# A helical minibinder against ribosomal protein uS7

The target was bacterial small ribosomal subunit protein uS7: MPRKGHVRKRETQPDTKFGNTVLTKFINKVMLDGKKSTAESIVYEALDKAGEKLGVQAVEVFEKAMENVKPLVEVRSRRVGGATYQVPVEVAPARAQALAIRWIINFSRGKKGMPMADRLSREFIDAYKGEGSSMKKREDTHKMAEANRAFAHYRW

The starting design was a minibinder of 63 residues: GKEEEKIIKRIKELIEEHAEFLDEMEKKYGGDYVKNFEKVDKEDNIYKKKILKLFEELKKLEQ

Backbone model:
């Protein structure tokens, strides 16, 4: 795509197995040391295992897990006159996607004593069901936003 | 009362510390956290949990 502005955005290709652009972004974030083919194998194995256990298509596991984990609101810090406040803000779609990817990968890596494909598979299964560490992170993010909204109310 | 004021002060301190931590992580790593992704999220979560706990304590005192 030709560019005429001062910011150039690289187009993300669909993944080679399911044709899903978001899954490509997920695979790229799993990748370490530039080993994309290894990351692809790990992610595809994880989704295939999760799909088999859940009785659904592997790509459906990914899509539902992502949709479940995406946060709707978060807090951002804002400095006013030397004081710092937390402000509830709605999460833009692109950021919600990035956060969901980040959380699923991070919590999967925290699972010790098994191959990465198994770590991801377990986190995908849990997220698909609306459970697990990624879902708890989403819930805590929302709780922080609600607490800050309520806190402002009770101070007056 | 005095208990509420202590909790409010602690919440404000943690909010400032949390904001400073996030500023340092953005400065150090920018938008690419791949190498330190887990550590940043872990510390971020610790701050948020501490702040949430204090919000709940404050709410109980205001009942």
């Amino acid at each position: 795509m030709p560019r005429k502005g001062h910011v150039r955005k690289r187009e993300t290709q669909p993944d080679t197995k399911f044709g899903n652009t978001v899954l490509t972004k997920f695979i790229n974030k799993v990748m370490l040391d530039g080993k994309k083919s290894t990351a692809e194998s790990i992610v595809y194995e994880a989704l295939d295992k999760a799909g088999e256990k859940l009785g659904v298509q592997a790509v459906e596991v990914f899509e539902k897990a992502m949709e479940n984990v995406k946060p709707l609101v978060e807090v951002r810090s804002r400095r006013v006159g030397g004081a710092t406040y937390q402000v509830p803000v709605e999460v833009a779609p692109a950021r919600a996607q990035a956060l969901a990817i980040r959380w699923i990968i991070n919590f999967s890596r925290g699972k010790k004593g098994m191959p990465m494909a198994d770590r991801l598979s377990r986190e995908f299964i849990d997220a698909y069901k609306g459970e697990g560490s990624s879902m708890k992170k989403r819930e805590d993010t929302h709780k922080m936003a609600e607490a800050n909204r309520a806190f402002a109310h009770y101070r007056w | 009362g005095k208990e509420e004021e202590k909790i409010i002060k602690r919440i404000k301190e943690l909010i400032e510390e949390h904001a400073e931590f996030l500023d340092e992580m953005e400065k150090k790593y920018g938008g690419d956290y791949v190498k330190n992704f887990e550590k940043v999220d872990k510390e971020d979560n610790i701050y948020k949990k501490k702040i949430l706990k204090l919000f709940e304590e404050l709410k109980k005192l205001e009942q």

The binder's two helices lay across a site that included target strands bearing Arg79, Thr84 and Gln86, a helix bearing Arg102, and a helical stretch from Lys137 to Tyr154. All structures and outcomes described here were computed predictions, not measurements, and real binding may differ. Each mutant was made from the best design so far, the incumbent, and compared with it.

## The binder's loop and the target's strands

V34D replaced a valine in the binder's loop that had no lasting contact with the target. Predicted affinity increased, and the mutant became the incumbent. Asp34 formed a salt bridge with target Lys29, suggesting that an acid here could use a nearby charge that valine could not.

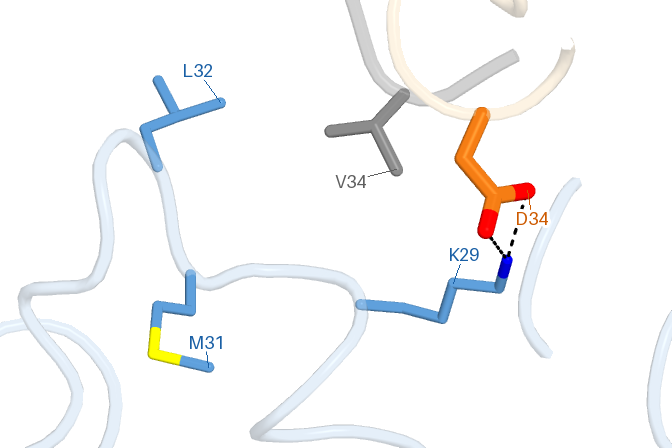
V34D, with the old side chain in gray, the new one in orange, and target Lys29, Met31 and Leu32 in blue. The close-ups each come from a single predicted structure, whose polar contacts are dashed; the text follows the consensus of the predictions, so the two can differ.

D23I removed an aspartate from the binder's first helix that had originally paired with target Arg79 but now only grazed it. This mutant ranked higher, and the mutation was kept. Ile23 rested against target Ser77 and Arg79, while binder Asp32 gained a salt bridge and a backbone hydrogen bond to target Arg102. Polar residues also offer nonpolar surface, such as the carbon stem of arginine, which isoleucine probably suited.

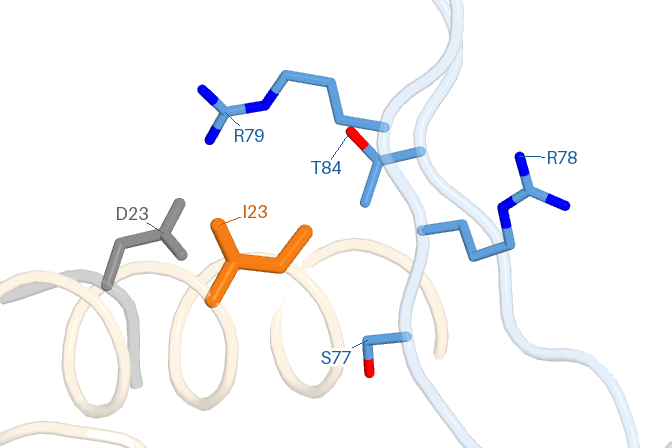
D23I beside target Ser77, Arg78, Arg79 and Thr84.

A19Q enlarged a binder alanine that lay against target Gln86. The result was a much poorer predicted binder. Gln19 hydrogen-bonded to target Ser77 and touched Thr84, but the binder shifted, separating its Ile15 from target Phe151 and breaking the hydrogen bond from its His18 to Gln86. A small residue here may have let the helix seat closely.

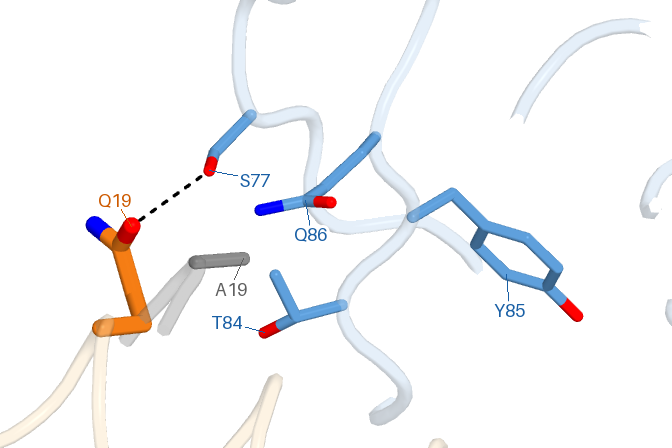
A19Q with target Ser77, Thr84, Tyr85 and Gln86.

## Along the target's C-terminal helical stretch

N45E put a charge in the binder's second helix, where Asn45 had touched and hydrogen-bonded to target Lys137. Predicted affinity decreased sharply. Glu45 lay near target Asp140, and the binder moved on the site. Repulsion between the two carboxylates was a likely cause.

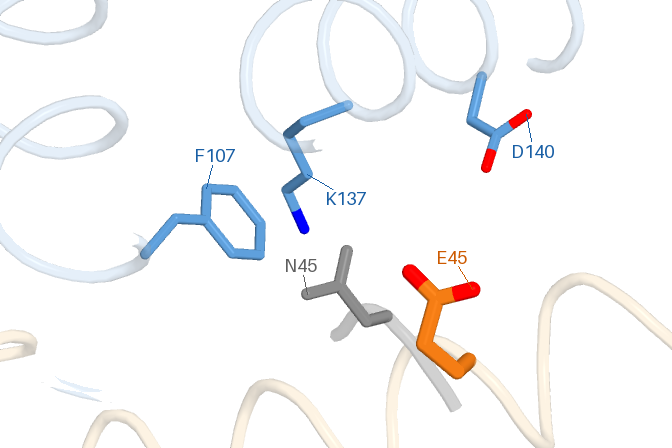
N45E near target Phe107, Lys137 and Asp140.

E4K+E16V replaced two glutamates in the binder's first helix: Glu4 had no regular partner, and Glu16 only brushed target Thr84. The double mutant was a better predicted binder and became the incumbent. Lys4 lay against target Tyr154, while Val16 remained at the edge of Thr84. The new contact or the reduced negative charge might have helped, but neither mutation was tested alone.

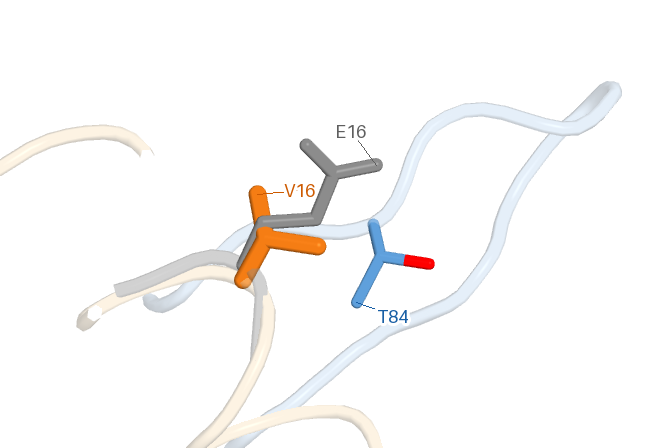
E16V, one mutation of the pair, beside target Thr84.

I8T placed a smaller, more polar residue where binder Ile8 had touched target Phe151 and Tyr154. The ranking was essentially unchanged, and Ile8 stayed. Thr8 still reached Phe151, but neither it nor binder Lys4 met Tyr154, so those contacts with the tyrosine appeared dispensable.

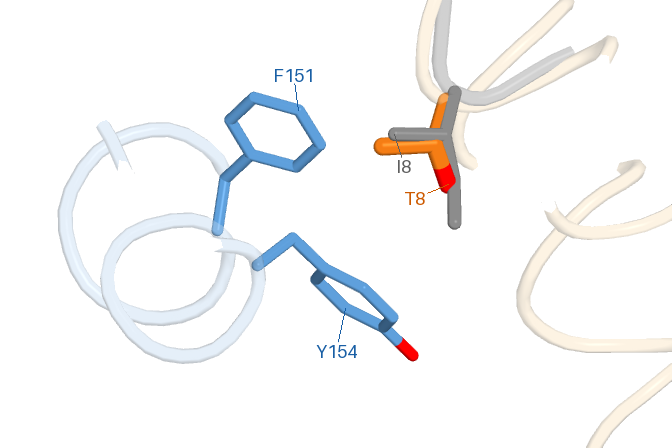
I8T with target Phe151 and Tyr154.

N45E was tried again in the newer incumbent, where binder Asn45 leaned on target Lys137. The mutant ranked lower. This time Glu45 made a salt bridge with Lys137, but it still lay near target Asp140, and binder Asp41 switched from Lys137 to target Arg102. The neighboring acid, common to both attempts, remained the likeliest difficulty.

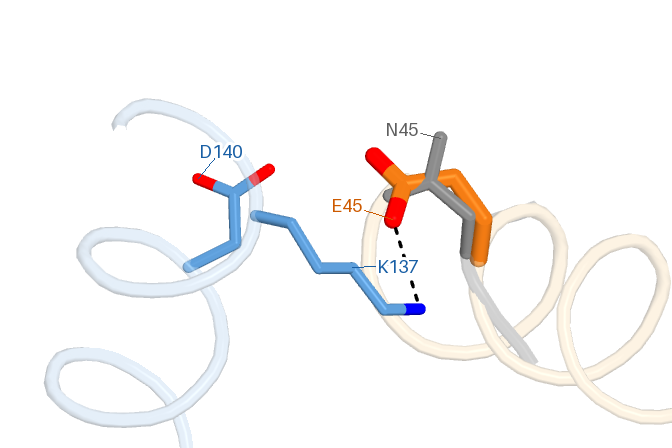
N45E with target Lys137 and Asp140.

K48L replaced a binder lysine that hydrogen-bonded to target Thr141 and touched Met144, close to the like charge of Lys137. Predicted affinity held about level, and the incumbent remained. Leu48 contacted target Lys137, Asp140 and Met144. Relief of repulsion may have been offset by the loss of the hydrogen bond and of binder Asp41's salt bridge to Lys137.

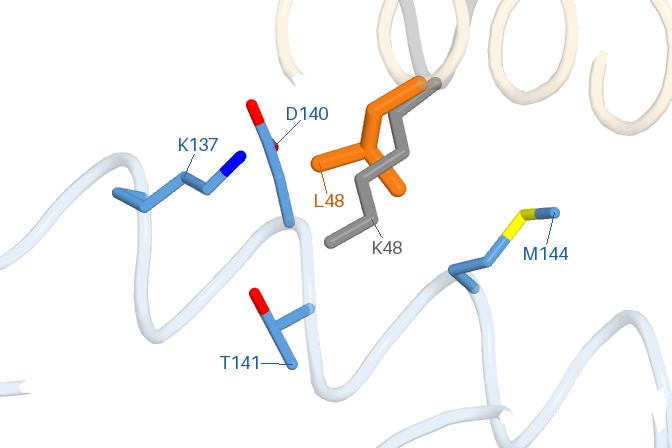
K48L among target Lys137, Asp140, Thr141 and Met144.

K4T shortened the binder side chain that rested on target Tyr154. The mutant ranked about the same and was not adopted. Thr4 made no consistent contact, which suggested that the earlier gain from E4K+E16V owed more to removing Glu4, or to the change at position 16, than to lysine itself.

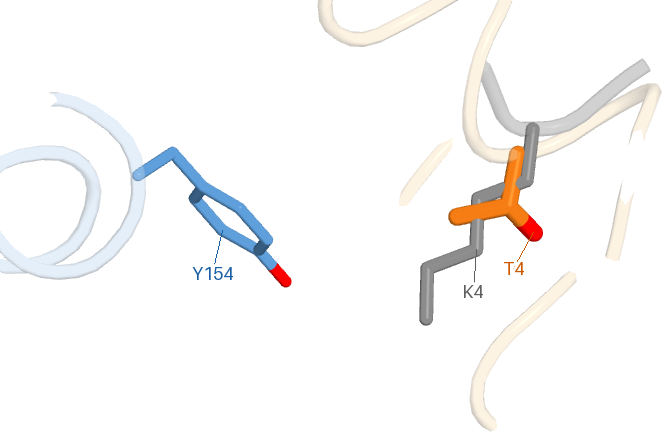
K4T near target Tyr154.

## Around target Phe151 and Arg79

I11V+E20A trimmed two binder residues. Ile11 had touched target Phe151, and Glu20 had formed a salt bridge with target Arg79 while touching and hydrogen-bonding to Thr84. Predicted affinity decreased greatly. Val11 still met Phe151, whereas Ala20 had no stable partner, and binder Ala19 came away from target Gln86. A looser fit on the strands was one possible cause, but the two mutations' effects could not be separated.

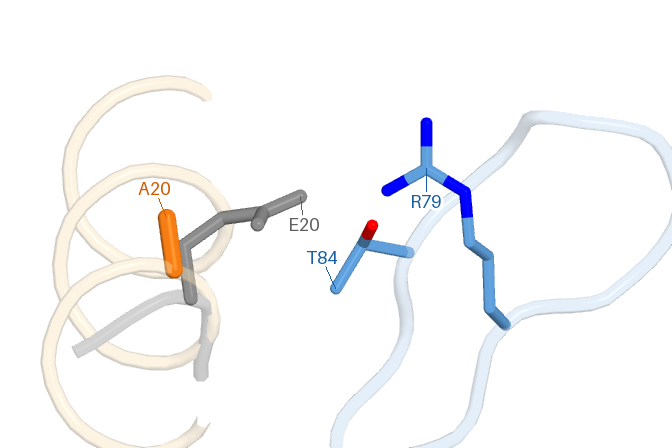
E20A, one mutation of the pair, with target Arg79 and Thr84.

F55Y added a hydroxyl to the binder ring that lay on target Ala147 and Phe151. This made a poorer predicted binder. Tyr55 kept both partners, so its contacts did not explain the decrease. The hydroxyl may have been costly to accommodate on a nonpolar surface.

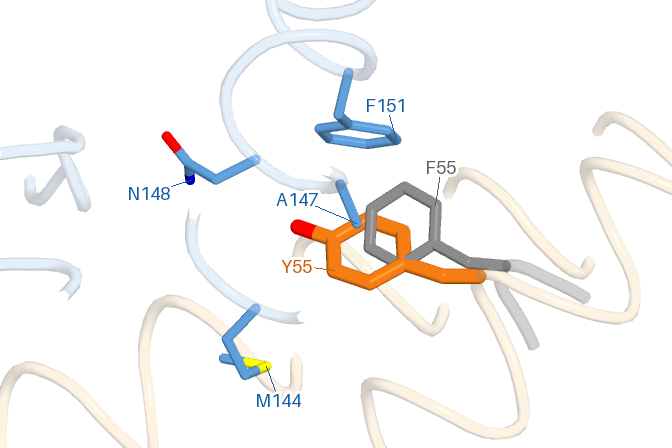
F55Y with target Met144, Ala147, Asn148 and Phe151.

I23E restored an acid where binder Ile23 had covered target Ser77, Arg78 and Arg79. The mutant ranked far lower. Glu23 formed a salt bridge with Arg79 but gave up the packing, and binder Glu20 lost its bonds to target Arg79 and Thr84. Since isoleucine outranked both aspartate and glutamate, this position seemed to favor nonpolar coverage over charge pairing.

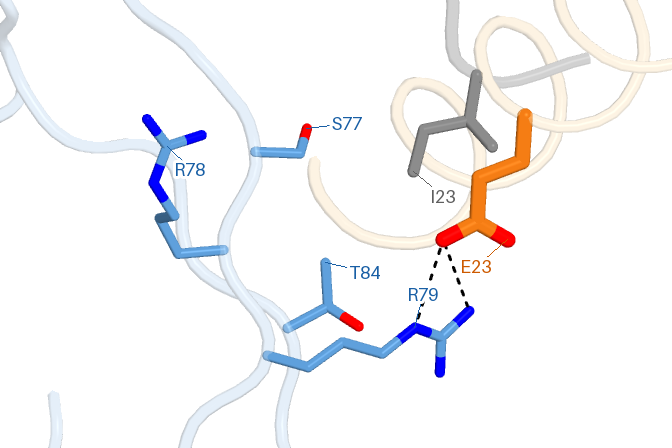
I23E beside target Ser77, Arg78, Arg79 and Thr84.

E20T exchanged the binder glutamate that bonded to target Arg79 and Thr84 for a short, neutral side chain. Predicted affinity scarcely changed, and Glu20 was retained. Thr20 only skimmed those two residues. Glutamate's bonds were apparently not essential, so their loss alone was unlikely to explain the result of I11V+E20A.

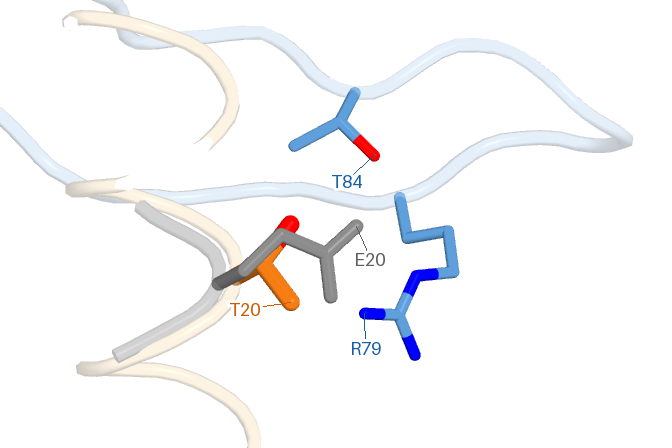
E20T with target Arg79 and Thr84.

## The helical faces and the strand edge

F37D+L52P altered two nonpolar residues of the binder's second helix. Phe37 had lain against target Leu99, Arg102 and Trp103, and Leu52 against target Asp140, Lys143 and Met144. The pair gave a far poorer predicted binder. Asp37 hardly reached Arg102, while Pro52 kept Lys143 and Met144. Either the missing aromatic surface or proline's tendency to disrupt helices could have been responsible, as could both.

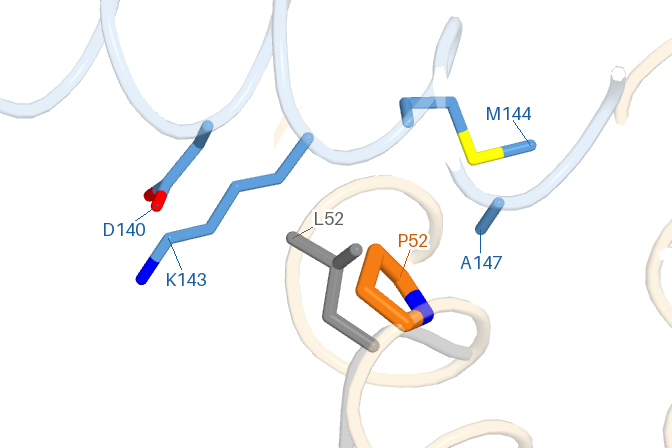
L52P, one mutation of the pair, with target Asp140, Lys143, Met144 and Ala147.

E20D kept the charge of the binder residue bonded to target Arg79 and Thr84 but shortened it by one methylene. Predicted affinity decreased steeply. Asp20 retained the salt bridge and lost Thr84, while binder Ala19 and Ile23 parted from target Gln86 and Ser77, respectively. Because threonine had been tolerated with little contact, reach alone was no explanation. The shorter acid may have disturbed the neighboring packing as it paired with Arg79.

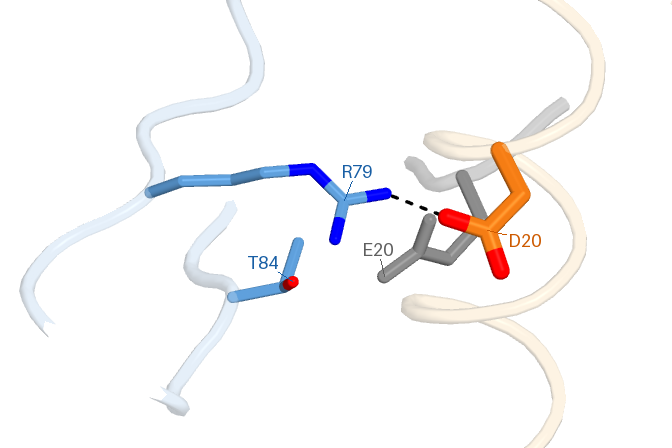
E20D with target Arg79 and Thr84.

F37H substituted a smaller, more polar ring for the binder phenylalanine on target Leu99, Arg102 and Trp103. The mutant ranked much lower. Of those partners His37 kept only Arg102, and new salt bridges elsewhere did not compensate. This single mutation pointed to the nonpolar patch of Leu99 and Trp103 as an important part of the site.

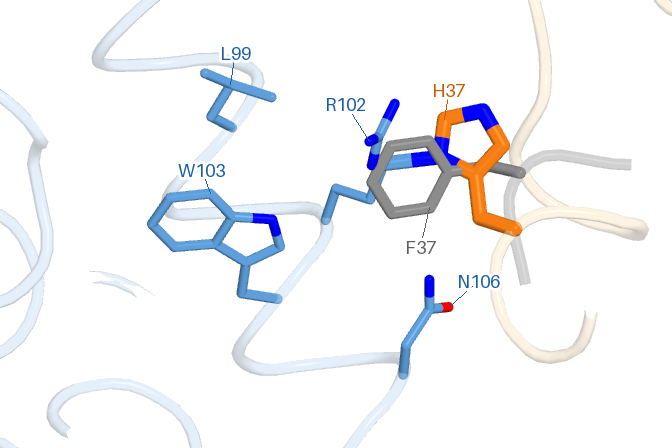
F37H with target Leu99, Arg102, Trp103 and Asn106.

## The interface as a whole

The best design carried E4K+E16V+D23I+V34D, ranked far higher than the start, and had a confidently predicted interface. Its sequence was: GKEKEKIIKRIKELIVEHAEFLIEMEKKYGGDYDKNFEKVDKEDNIYKKKILKLFEELKKLEQ

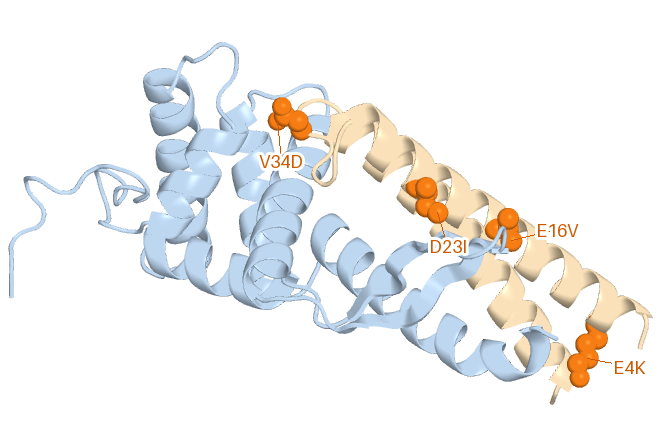
The final complex, with the target in pale blue, the binder in pale orange, and the side chains changed from the start as orange spheres.

The predictions favored nonpolar binder side chains at three separate places: isoleucine at 23 across target Ser77 to Arg79, phenylalanine at 37 on target Leu99, Arg102 and Trp103, and phenylalanine at 55 on target Ala147 and Phe151. Binder Ile11 and Ile15 also met Phe151, and Ile51 and Leu52 covered target Met144, although none was tested alone. Among the other binder positions, the predictions favored a small residue at 19, an acid at 34 within reach of target Lys29, glutamate or threonine at 20, and joint replacement of the glutamates at 4 and 16. Threonine at 4 or 8 and leucine at 48 were tolerated.

They disfavored a more polar ring at binder position 37 or 55, glutamine at 19, aspartate at 20, an acid at 23, and glutamate at 45 beside target Asp140. Each of those acids could form a salt bridge and still rank lower, so charge pairs appeared worthwhile only where they spared the surrounding packing and stayed clear of like charges.